# Fitting an antibody to a Streptomyces hydrolase domain

The surface this antibody covered was a patch of strands edged by loops, with a pair of arginines, an exposed stretch of backbone and a scattering of alanines and glycines. It belonged to a 3-keto-disaccharide hydrolase domain-containing protein from Streptomyces, possibly represented here by a single domain. All structures and outcomes below came from computation, and none from experiment.

Target: MPTPSRRGGPAGSTTGACWATSGGVLSETCGGAGGNKSIAGSTGWTDYRLAGDVRIDSGAQAGFVVRASDPGQGADALDGYYIGVSSRRIVLGEQNGAWKELAQTAVPGGLATGRWYHLTVKAVGCALTVTGRPSGSPAPPTGFTYQDPDCSFTRGAIGVRDQAGTASWRHLTVTGSG

Starting antibody Fv: VH: QVQLQESGAEVMKPGASVKISCKATGYDITNFAMEWVKQRPGHGLEWIGEIDPRKGYTYYNEKFKGKATFTADTSSNTAYMQLSSLTSEDSAVYYCARHENDSFYWGQGTTLTVSS VL: DIELTQSPATLSVTPGDSVSLSCRASQSVDFYLHWYQQKSHESPRLLIKYASILASGIPSRFSGSGSGTDFTLSINSVETEDFGMYFCQQAGSTPYTFGGGTKLEIK

Folding the sequences together gives this model.
Amino acid sequence: MPTPSRRGGPAGSTTGACWATSGGVLSETCGGAGGNKSIAGSTGWTDYRLAGDVRIDSGAQAGFVVRASDPGQGADALDGYYIGVSSRRIVLGEQNGAWKELAQTAVPGGLATGRWYHLTVKAVGCALTVTGRPSGSPAPPTGFTYQDPDCSFTRGAIGVRDQAGTASWRHLTVTGSG
Amino acid sequence: QVQLQESGAEVMKPGASVKISCKATGYDITNFAMEWVKQRPGHGLEWIGEIDPRKGYTYYNEKFKGKATFTADTSSNTAYMQLSSLTSEDSAVYYCARHENDSFYWGQGTTLTVSS
Amino acid sequence: DIELTQSPATLSVTPGDSVSLSCRASQSVDFYLHWYQQKSHESPRLLIKYASILASGIPSRFSGSGSGTDFTLSINSVETEDFGMYFCQQAGSTPYTFGGGTKLEIK
């Protein structure tokens, strides 16, 4: 028997109006200024690695959510961590109805709209390890490990999210234990 | 609570150099780029450039290349901007700012006066 | 460099009025446009990020709109603490650039 959530839904919930799949690609196509998100898996998952490709189709940034629960309408209406890529940076932050930025790093050479970027995030204990590189590039990935001193989220589902634009994702994989 | 504390006001002679500090508290500067901005009365805001303290990468607005030099000392959680060969055109308020999701979180500013 | 042109240079209003401030970019910056408020003797404070997303702690009477080259900051029912300077900033390409500002002052 599901417990009512504060923002409307358990894992498997999608916010925003325009999600489509075609040829193994998941796309968010309506955009808007806020964060559109789609989460899946189990809110009971603790340590895992999420990897896949993200492409910004228009607008500001897109990426993954991890240790996510309680998704809702609004830019920061999610409990969990967000790992996004923009034209110049990878960003890590936490959401709980508000945004707290935790860390960032430069994307060498930048990232153009319409180009696939391979993004990984590994959540083990209170540490988040993030890497990124252009998909298919032989170059070493960029990234960082962030130790969250608050250990704000210890479990939750995976998902995808964009902000102020539209985006696409493909080849998403989750592996357990860390 | 995040705070950026810049060094105090400076009065300098033309031709000298000055080093402005920006000490961060409430976060580790390794995790965020630091921006530098010039504000003159009546001339608005000009981006000088940025440093990525994790990797030591610096990016300068072409207008300030050769004028400004950025460094960071992660052990003291402090970023620095040196301005060289000072002229009266360098008299301004200088801000450091933490780069935050492509926007800026600003320090209190350092007033520099260059007078003959 | 991308130039940002803000208009008008000065807005004189009575508290309770609603106003719109314009920022026009010389070339597209997509959604990479931020708005800051700067009160006298203070550093700038972020109001709106990515054209329309309200920054944390900013009252809902502030809103932003636009994309590409034309952007608007709106203040619904101006309050006395809102008087000061407003700047737009683009982050679509380096160098980052700022508009010249709009002064919001009491009539």
């Amino acid at each position: 028997m599901p417990t009512p959530s504060r923002r409307g839904g358990p894992a498997g919930s999608t916010t925003g109006a325009c999600w489509a799949t075609s040829g193994g690609v998941l796309s968010e196509t309506c955009g808007g200024a806020g964060g559109n998100k789609s989460i899946a898996g189990s809110t009971g998952w603790t340590d895992y690695r999420l990897a896949g490709d993200v492409r910004i189709d228009s607008g500001a940034q897109a990426g993954f959510v991890v240790r996510a629960s309680d998704p809702g309408q609004g830019a920061d209406a999610l409990d969990g961590y967000y790992i996004g890529v923009s034209s110049r940076r990878i960003v890590l932050g936490e959401q709980n109805g508000a945004w707290k930025e935790l860390a960032q790093t430069a994307v060498p050479g930048g990232l153009a709209t319409g180009r696939w970027y391979h993004l990984t995030v590994k959540a083990v204990g209170c540490a988040l390890t993030v890497t990124g590189r252009p998909s298919g590039s032989p170059a070493p990935p960029t990234g960082f490990t962030y130790q969250d001193p608050d250990c704000s989220f210890t479990r939750g589902a995976i998902g995808v999210r964009d902000q102020a634009g539209t985006a696409s994702w493909r080849h998403l994989t989750v592996t357990g234990s860390g | 609570q995040v705070q950026l504390q810049e060094s105090g006001a400076e009065v300098m002679k033309p031709g000298a150099s000055v080093k402005i500090s920006c000490k961060a508290t409430g976060y580790d500067i390794t995790n965020f780029a630091m921006e530098w901005v010039k504000q003159r009365p009546g001339h608005g805001l000009e981006w000088i450039g940025e440093i990525d303290p994790r990797k030591g990468y610096t990016y300068y607005n072409e207008k300030f290349k050769g004028k400004a030099t950025f460094t960071a000392d992660t052990s003291s959680n402090t970023a620095y901007m040196q301005l060289s060969s000072l002229t009266s055109e360098d008299s301004a308020v200088y801000y450091c700012a933490r780069h935050e999701n492509d926007s800026f979180y600003w320090g209190q500013g350092t007033t520099l006066t260059v007078s003959s | 460099d991308i130039e940002l042109t803000q208009s008008p240079a000065t807005l004189s209003v009575t508290p309770g009025d609603s106003v719109s401030l314009s920022c026009r970019a010389s070339q597209s910056v997509d959604f990479y446009l931020h708005w800051y408020q700067q009160k006298s003797h203070e550093s700038p404070r972020l109001l709106i990020k990515y054209a329309s997303i309200l920054a944390s702690g900013i009252p809902s009477r502030f809103s932003g709109s636009g994309s590409g080259t034309d952007f608007t900051l709106s203040i619904n029912s101006v309050e006395t603490e809102d008087f000061g300077m407003y700047f737009c900033q683009q982050a679509g390409s380096t160098p980052y650039t700022f508009g010249g500002g709009t002064k919001l002052e009491i009539k």

Heavy-chain residues carry the prefix H:, light-chain residues L:, and target residues none. Numbering runs sequentially along each chain, without an antibody numbering scheme.

At the start, the heavy chain lay along the strand from E101 to Q104 and reached R88 and R89, while the light chain covered A33, A60, Q61, A75, Q163 and A164. At each step, a script made one or more swaps in the working design, the best so far, and the result was compared with it.

## 1. L:F31I/L:K49Y

This pair ranked far lower. L:F31, in CDR-L1, had rested against A164, and the framework residue L:K49 had only grazed W99. The variant could not be placed reliably on the target, so there were no new contacts to read and no way to apportion the loss.

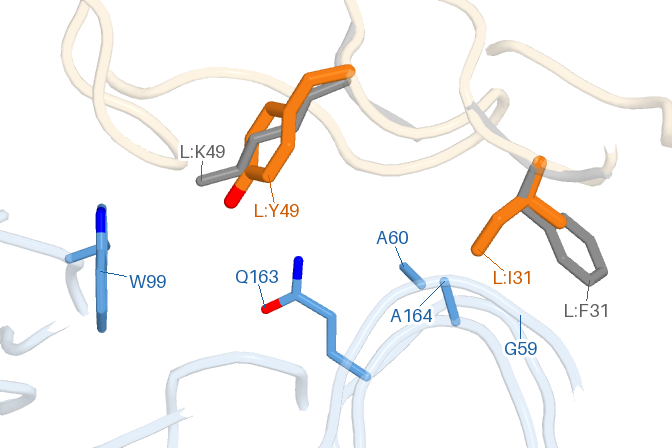
L:F31I/L:K49Y overlaid on the earlier pose near A60, W99 and A164, with old side chains gray, new ones orange and target residues blue. Only one of the repeated predictions is pictured each time, with dashes for its possible hydrogen bonds; the text follows the consensus of the predictions, so the two can differ.

## 2. H:N31F/H:F32L/L:F31G

The calculation strongly disfavored these swaps. In CDR-H1, H:N31 had touched A103 and Y146 and made a backbone-to-backbone hydrogen bond with Q104, while the H:F32 ring lay along E101 to Q104. Leucine offered less surface than that ring, and glycine left no side chain to meet A164. Either might have mattered, but no dependable complex emerged.

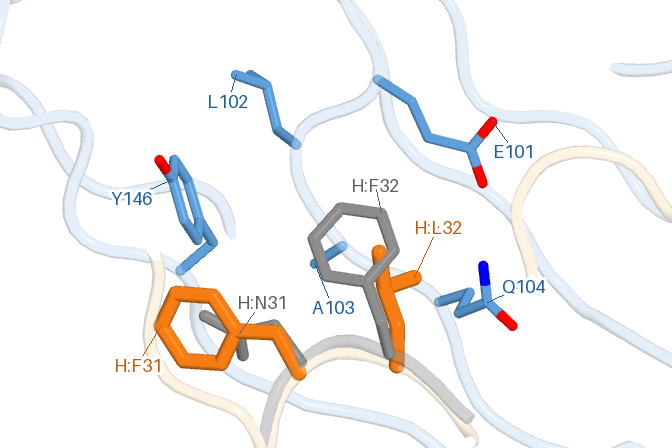
H:N31F/H:F32L overlaid on the earlier pose beside E101 to Q104 and Y146.

## 3. L:G92K

Lysine at this CDR-L3 position came out ahead in the prediction and entered the working design. Neither it nor the glycine touched the target consistently. H:R54 gained packing against T105 elsewhere, but the contacts did not explain how the swap helped.

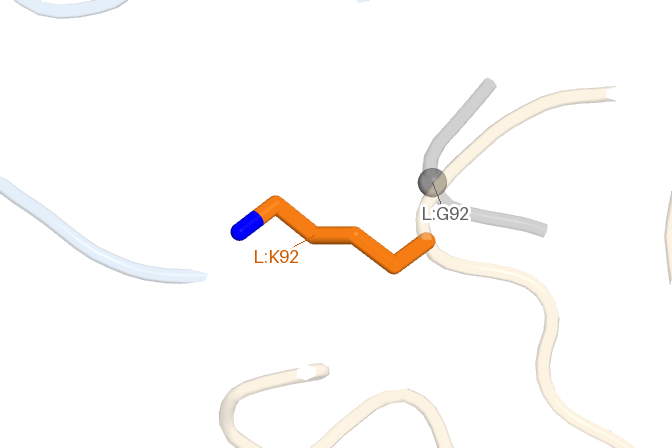
L:G92K, with no target residue close enough to be drawn.

## 4. L:Y96Q

The predicted effect was strongly negative. L:Y96, in CDR-L3, had only brushed R88 and R89 in the working design, whereas glutamine packed against R88. H:E35 also gained a salt bridge to R89, and H:R54 lost its packing on T105. These mixed changes did not account for so large a drop, and a new salt bridge evidently guaranteed nothing.

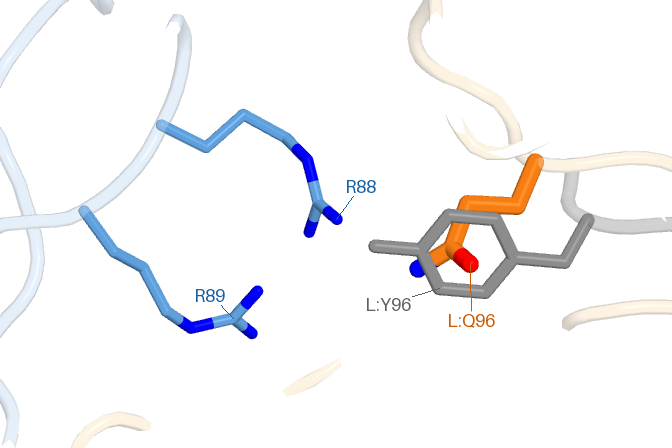
L:Y96Q beside R88 and R89.

## 5. H:F32W/H:D102E/L:D30Y

This trio fell far behind in the prediction. Tryptophan kept H:F32's contacts with E101 and L102 but lost A103 and Q104, and H:R54 came away from T105. The other two positions stayed marginal, with H:E102 skimming Q61, S86 and R89, and L:Y30 skimming G59. The bulkier ring may have fitted the strand less well, though it was not tested alone.

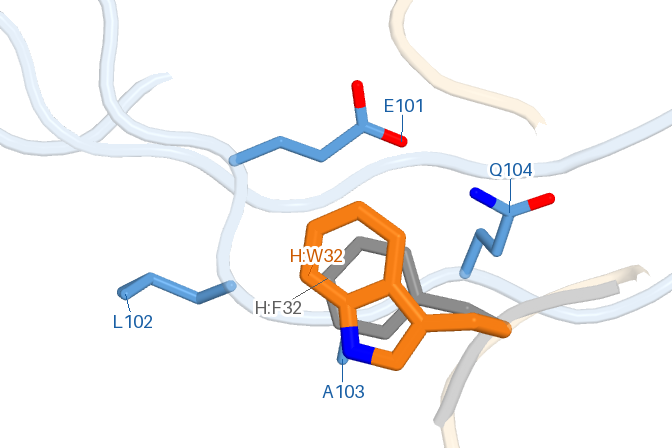
H:F32W along E101 to Q104.

## 6. L:K49I/L:Y50V

With these two swaps, the design ranked much lower and had no trustworthy pose. L:K49 had been at the fringe of D76 and W99, but L:Y50, in CDR-L2, had covered A60, Q163 and A164. A short, branched valine probably could not span the same area, although the neighboring swap may have contributed.

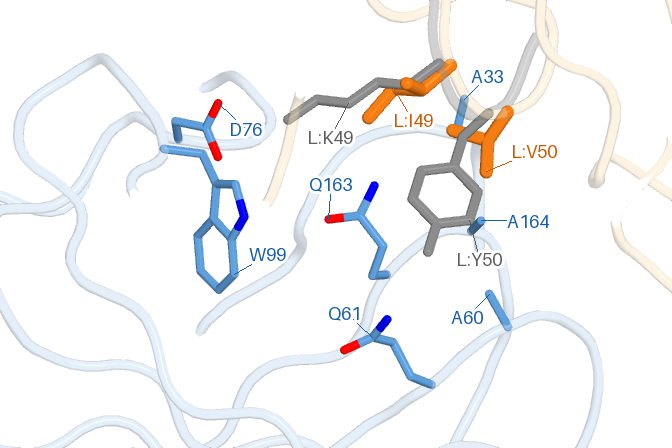
L:K49I/L:Y50V overlaid on the earlier pose near A60, Q61, W99, Q163 and A164.

## 7. H:Y57D/H:H99K/L:S52V

The combination was heavily disfavored by the calculation, which could not settle on a complex. H:Y57 had leaned on A106, and L:S52 had scarcely reached A33. H:H99, in CDR-H3, had packed against R89 and hydrogen-bonded to it, while its backbone bonded to Q104. Lysine would have put a positive charge beside that arginine, one plausible cause among the three changes.

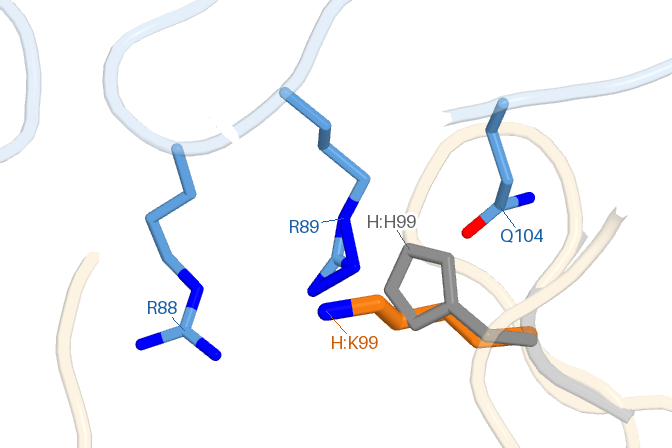
H:H99K overlaid on the earlier pose near R88, R89 and Q104.

## 8. H:E50R/L:S52L

Here the predicted effect was sharply negative, again without a credible pose. H:E50, in CDR-H2, had formed salt bridges with R88 and R89, whereas L:S52 had hardly met A33. Turning the arginines' acidic partner into another arginine likely replaced attraction with repulsion, though that swap was not isolated.

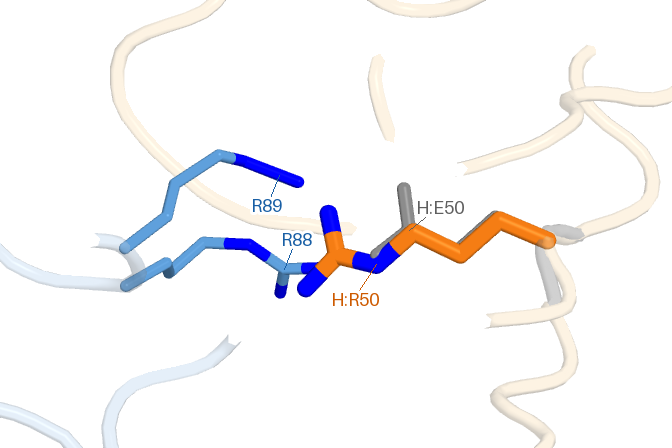
H:E50R overlaid on the earlier pose next to R88 and R89.

## 9. H:H99N/L:F31L/L:I53L

These swaps ranked higher, and all three were carried forward. Asparagine gave up histidine's packing on R89 but kept the hydrogen bond to it and the backbone bond to Q104. It also added packing and another hydrogen bond with Q104. A neutral amide can both donate and accept hydrogen bonds, which may have suited a spot between arginine and glutamine.

L:L31 retained A33 and A164 while letting go of G32, and L:L53 added A33 to the existing contact with A75. L:Y96 gained a hydrogen bond to R89. The credit belonged to the set as a whole.

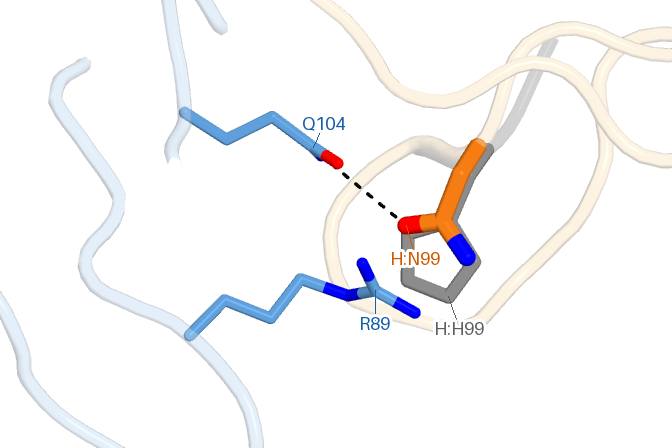
H:H99N with R89 and Q104.

## 10. L:D30E/L:Y32I

The calculation favored this CDR-L1 pair, and both swaps joined the working design. L:D30 had made no lasting contact, but glutamate, one carbon longer, hydrogen-bonded to the backbone of G59. Isoleucine traded tyrosine's bond to the A60 backbone for packing on G59 as well as A60. H:D52 also came to rest against A106. With little side chain in the way, this glycine-alanine stretch may have suited longer polar reach and compact nonpolar cover together.

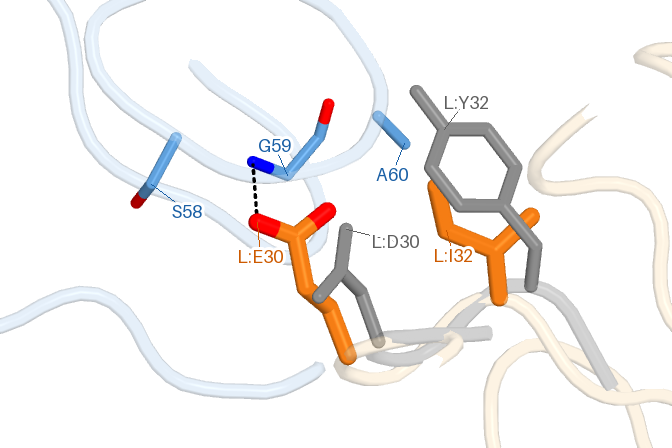
L:D30E/L:Y32I next to S58, G59 and A60.

## 11. H:R54Q/H:E100V/L:L31Y

The variant came out far behind in the prediction. H:R54, in CDR-H2, had hydrogen-bonded to T105 and the Q104 backbone and packed against T105 and F144. The shorter glutamine kept only the T105 bond. Bonds from H:A33 and H:N99 to Q104, and from H:N101 to E101, also disappeared.

H:V100 gained packing on E101, L:Y31 touched the same residues as leucine had, and L:L53 reached G34. These additions apparently could not offset the thinner hydrogen bonding along the strand.

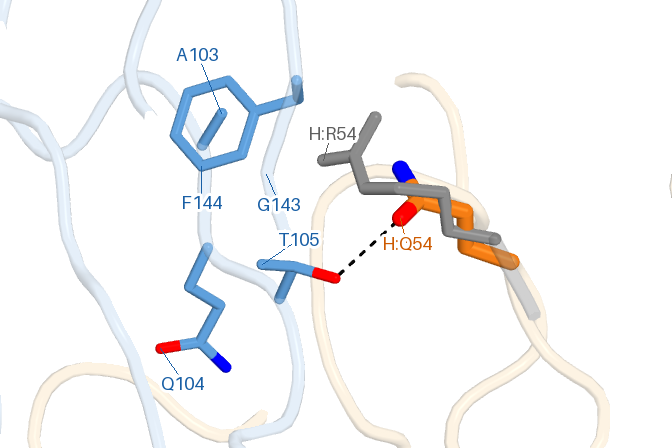
H:R54Q near A103, Q104, T105 and F144.

## 12. H:N31K/H:F32L/L:K49H

These changes had a large negative predicted effect. H:K31 kept A103 and the backbone bond to Q104 and added Y146, but H:L32 lost L102 and A103. L:H49 dropped the faint W99 contact. L:E30 picked up S58, while the hydrogen bonds from H:R54 to T105, H:N99 to Q104 and L:Y96 to R89 were lost. Like tryptophan, leucine covered less of the strand than phenylalanine, a possible reason for the decline.

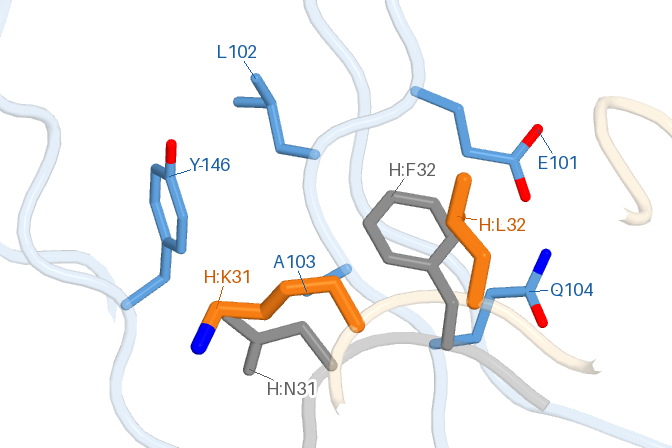
H:N31K/H:F32L beside E101 to Q104 and Y146.

## 13. L:I32H/L:K49W

The pair ranked far lower, and the antibody shifted on the target. L:I32 had packed on G59 and A60, but histidine ended up grazing S13, T14 and I39. Position L:49 went from brushing W99 to packing against I158. Those contacts described a different pose and could not show which swap had unsettled the original.

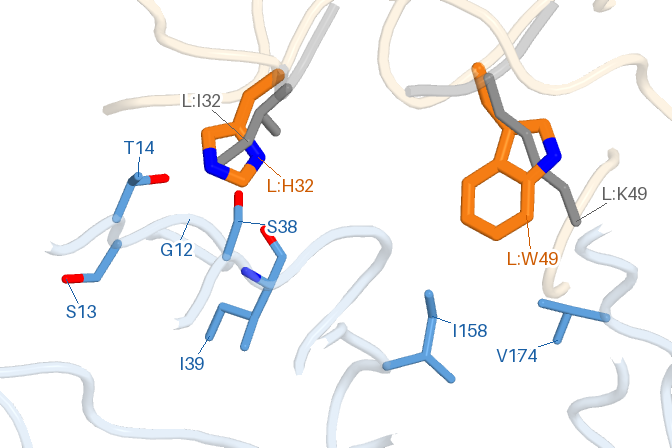
L:I32H/L:K49W near S13, T14, I39 and I158, with the old binder overlaid on the new pose.

## 14. H:D52E/H:Y59F/L:Y50F

The prediction was essentially unchanged, and the working design stayed as it was. L:F50 lost the hydrogen bond to Q61 but still covered A60, Q163 and A164, suggesting that the ring mattered more than its hydroxyl. H:E52 kept its packing on A106 without the bond to that residue's backbone. H:F59 remained peripheral near R88, and H:R54 lost its packing on T105.

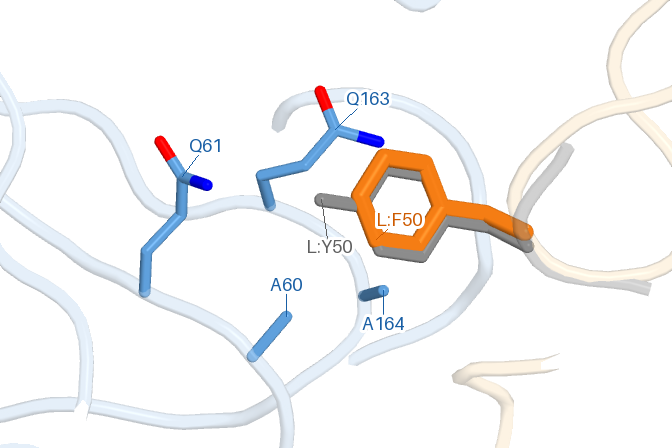
L:Y50F with A60, Q61, Q163 and A164.

## 15. L:Y96I

Isoleucine ranked about level with tyrosine and was not adopted. L:Y96 had by now been hydrogen-bonding to both R88 and R89, while isoleucine merely brushed R88, so those bonds seemed dispensable. Set against the glutamine result, this hinted that hydrophobic bulk mattered here, although the two swaps were made in different working designs.

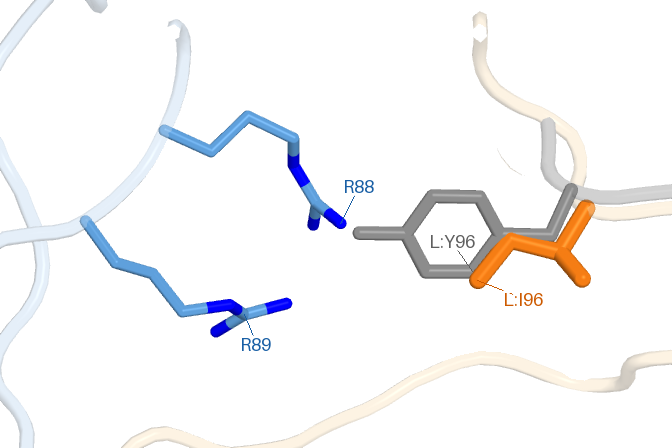
L:Y96I beside R88 and R89.

## 16. H:R54P/L:L31I/L:L53Y

The calculation disfavored this set by a wide margin. Proline lost all of H:R54's contacts with Q104, T105 and F144, and L:I31 kept A164 but lost G32 and A33. L:Y53 held on to A75 and exchanged A33 for a hydrogen bond to D76. L:Y50 lost its Q61 bond and Q163 packing, while H:N31 gained Y146 and H:N99 bonded to R89. Losing the arginine's reach was a likely contributor, as in step 11.

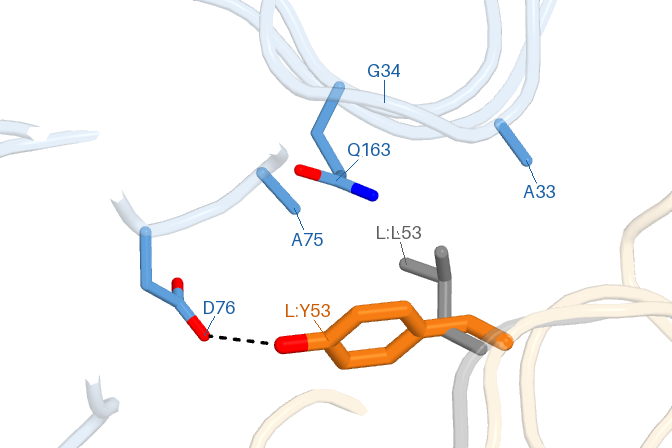
L:L53Y near A33, G34, A75, D76 and Q163.

## What this target wants from a binder

The best design was the one from step 10, carrying H:H99N/L:D30E/L:F31L/L:Y32I/L:I53L/L:G92K. It ranked far higher than the start, with a confidently predicted interface.

Final design: VH: QVQLQESGAEVMKPGASVKISCKATGYDITNFAMEWVKQRPGHGLEWIGEIDPRKGYTYYNEKFKGKATFTADTSSNTAYMQLSSLTSEDSAVYYCARNENDSFYWGQGTTLTVSS VL: DIELTQSPATLSVTPGDSVSLSCRASQSVELILHWYQQKSHESPRLLIKYASLLASGIPSRFSGSGSGTDFTLSINSVETEDFGMYFCQQAKSTPYTFGGGTKLEIK

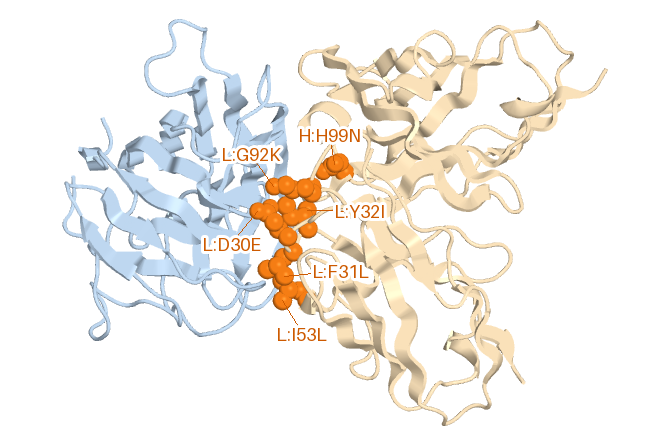
The final complex, with the target pale blue, the binder pale orange and side chains that differ from the start as orange spheres.

Most swaps were tested in groups, so preferences at single positions remain inferences. Along the strand from E101 to A106, the predictions favored phenylalanine at H:32, a long arginine at H:54 and a neutral amide at H:99. Backbone hydrogen bonds from H:N31, H:A33 and H:N101 completed that grip. At R88 and R89, the best design offered acidic partners, H:E50 to both and H:D102 to R89, with tyrosine or isoleucine acceptable at L:96.

Over the glycine- and alanine-rich patch, the predictions favored leucines at L:31 and L:53, isoleucine at L:32, an aromatic ring at L:50 and a glutamate at L:30 to reach the G59 backbone. Lysine at L:92 helped for no visible reason.

The calculation disfavored glutamine at L:96 and designs that put positive charge beside the arginine pair, resized H:F32, shortened H:R54 or removed the L:50 ring. Every design that replaced L:K49 also fell far behind despite its slight contact, though always alongside other swaps.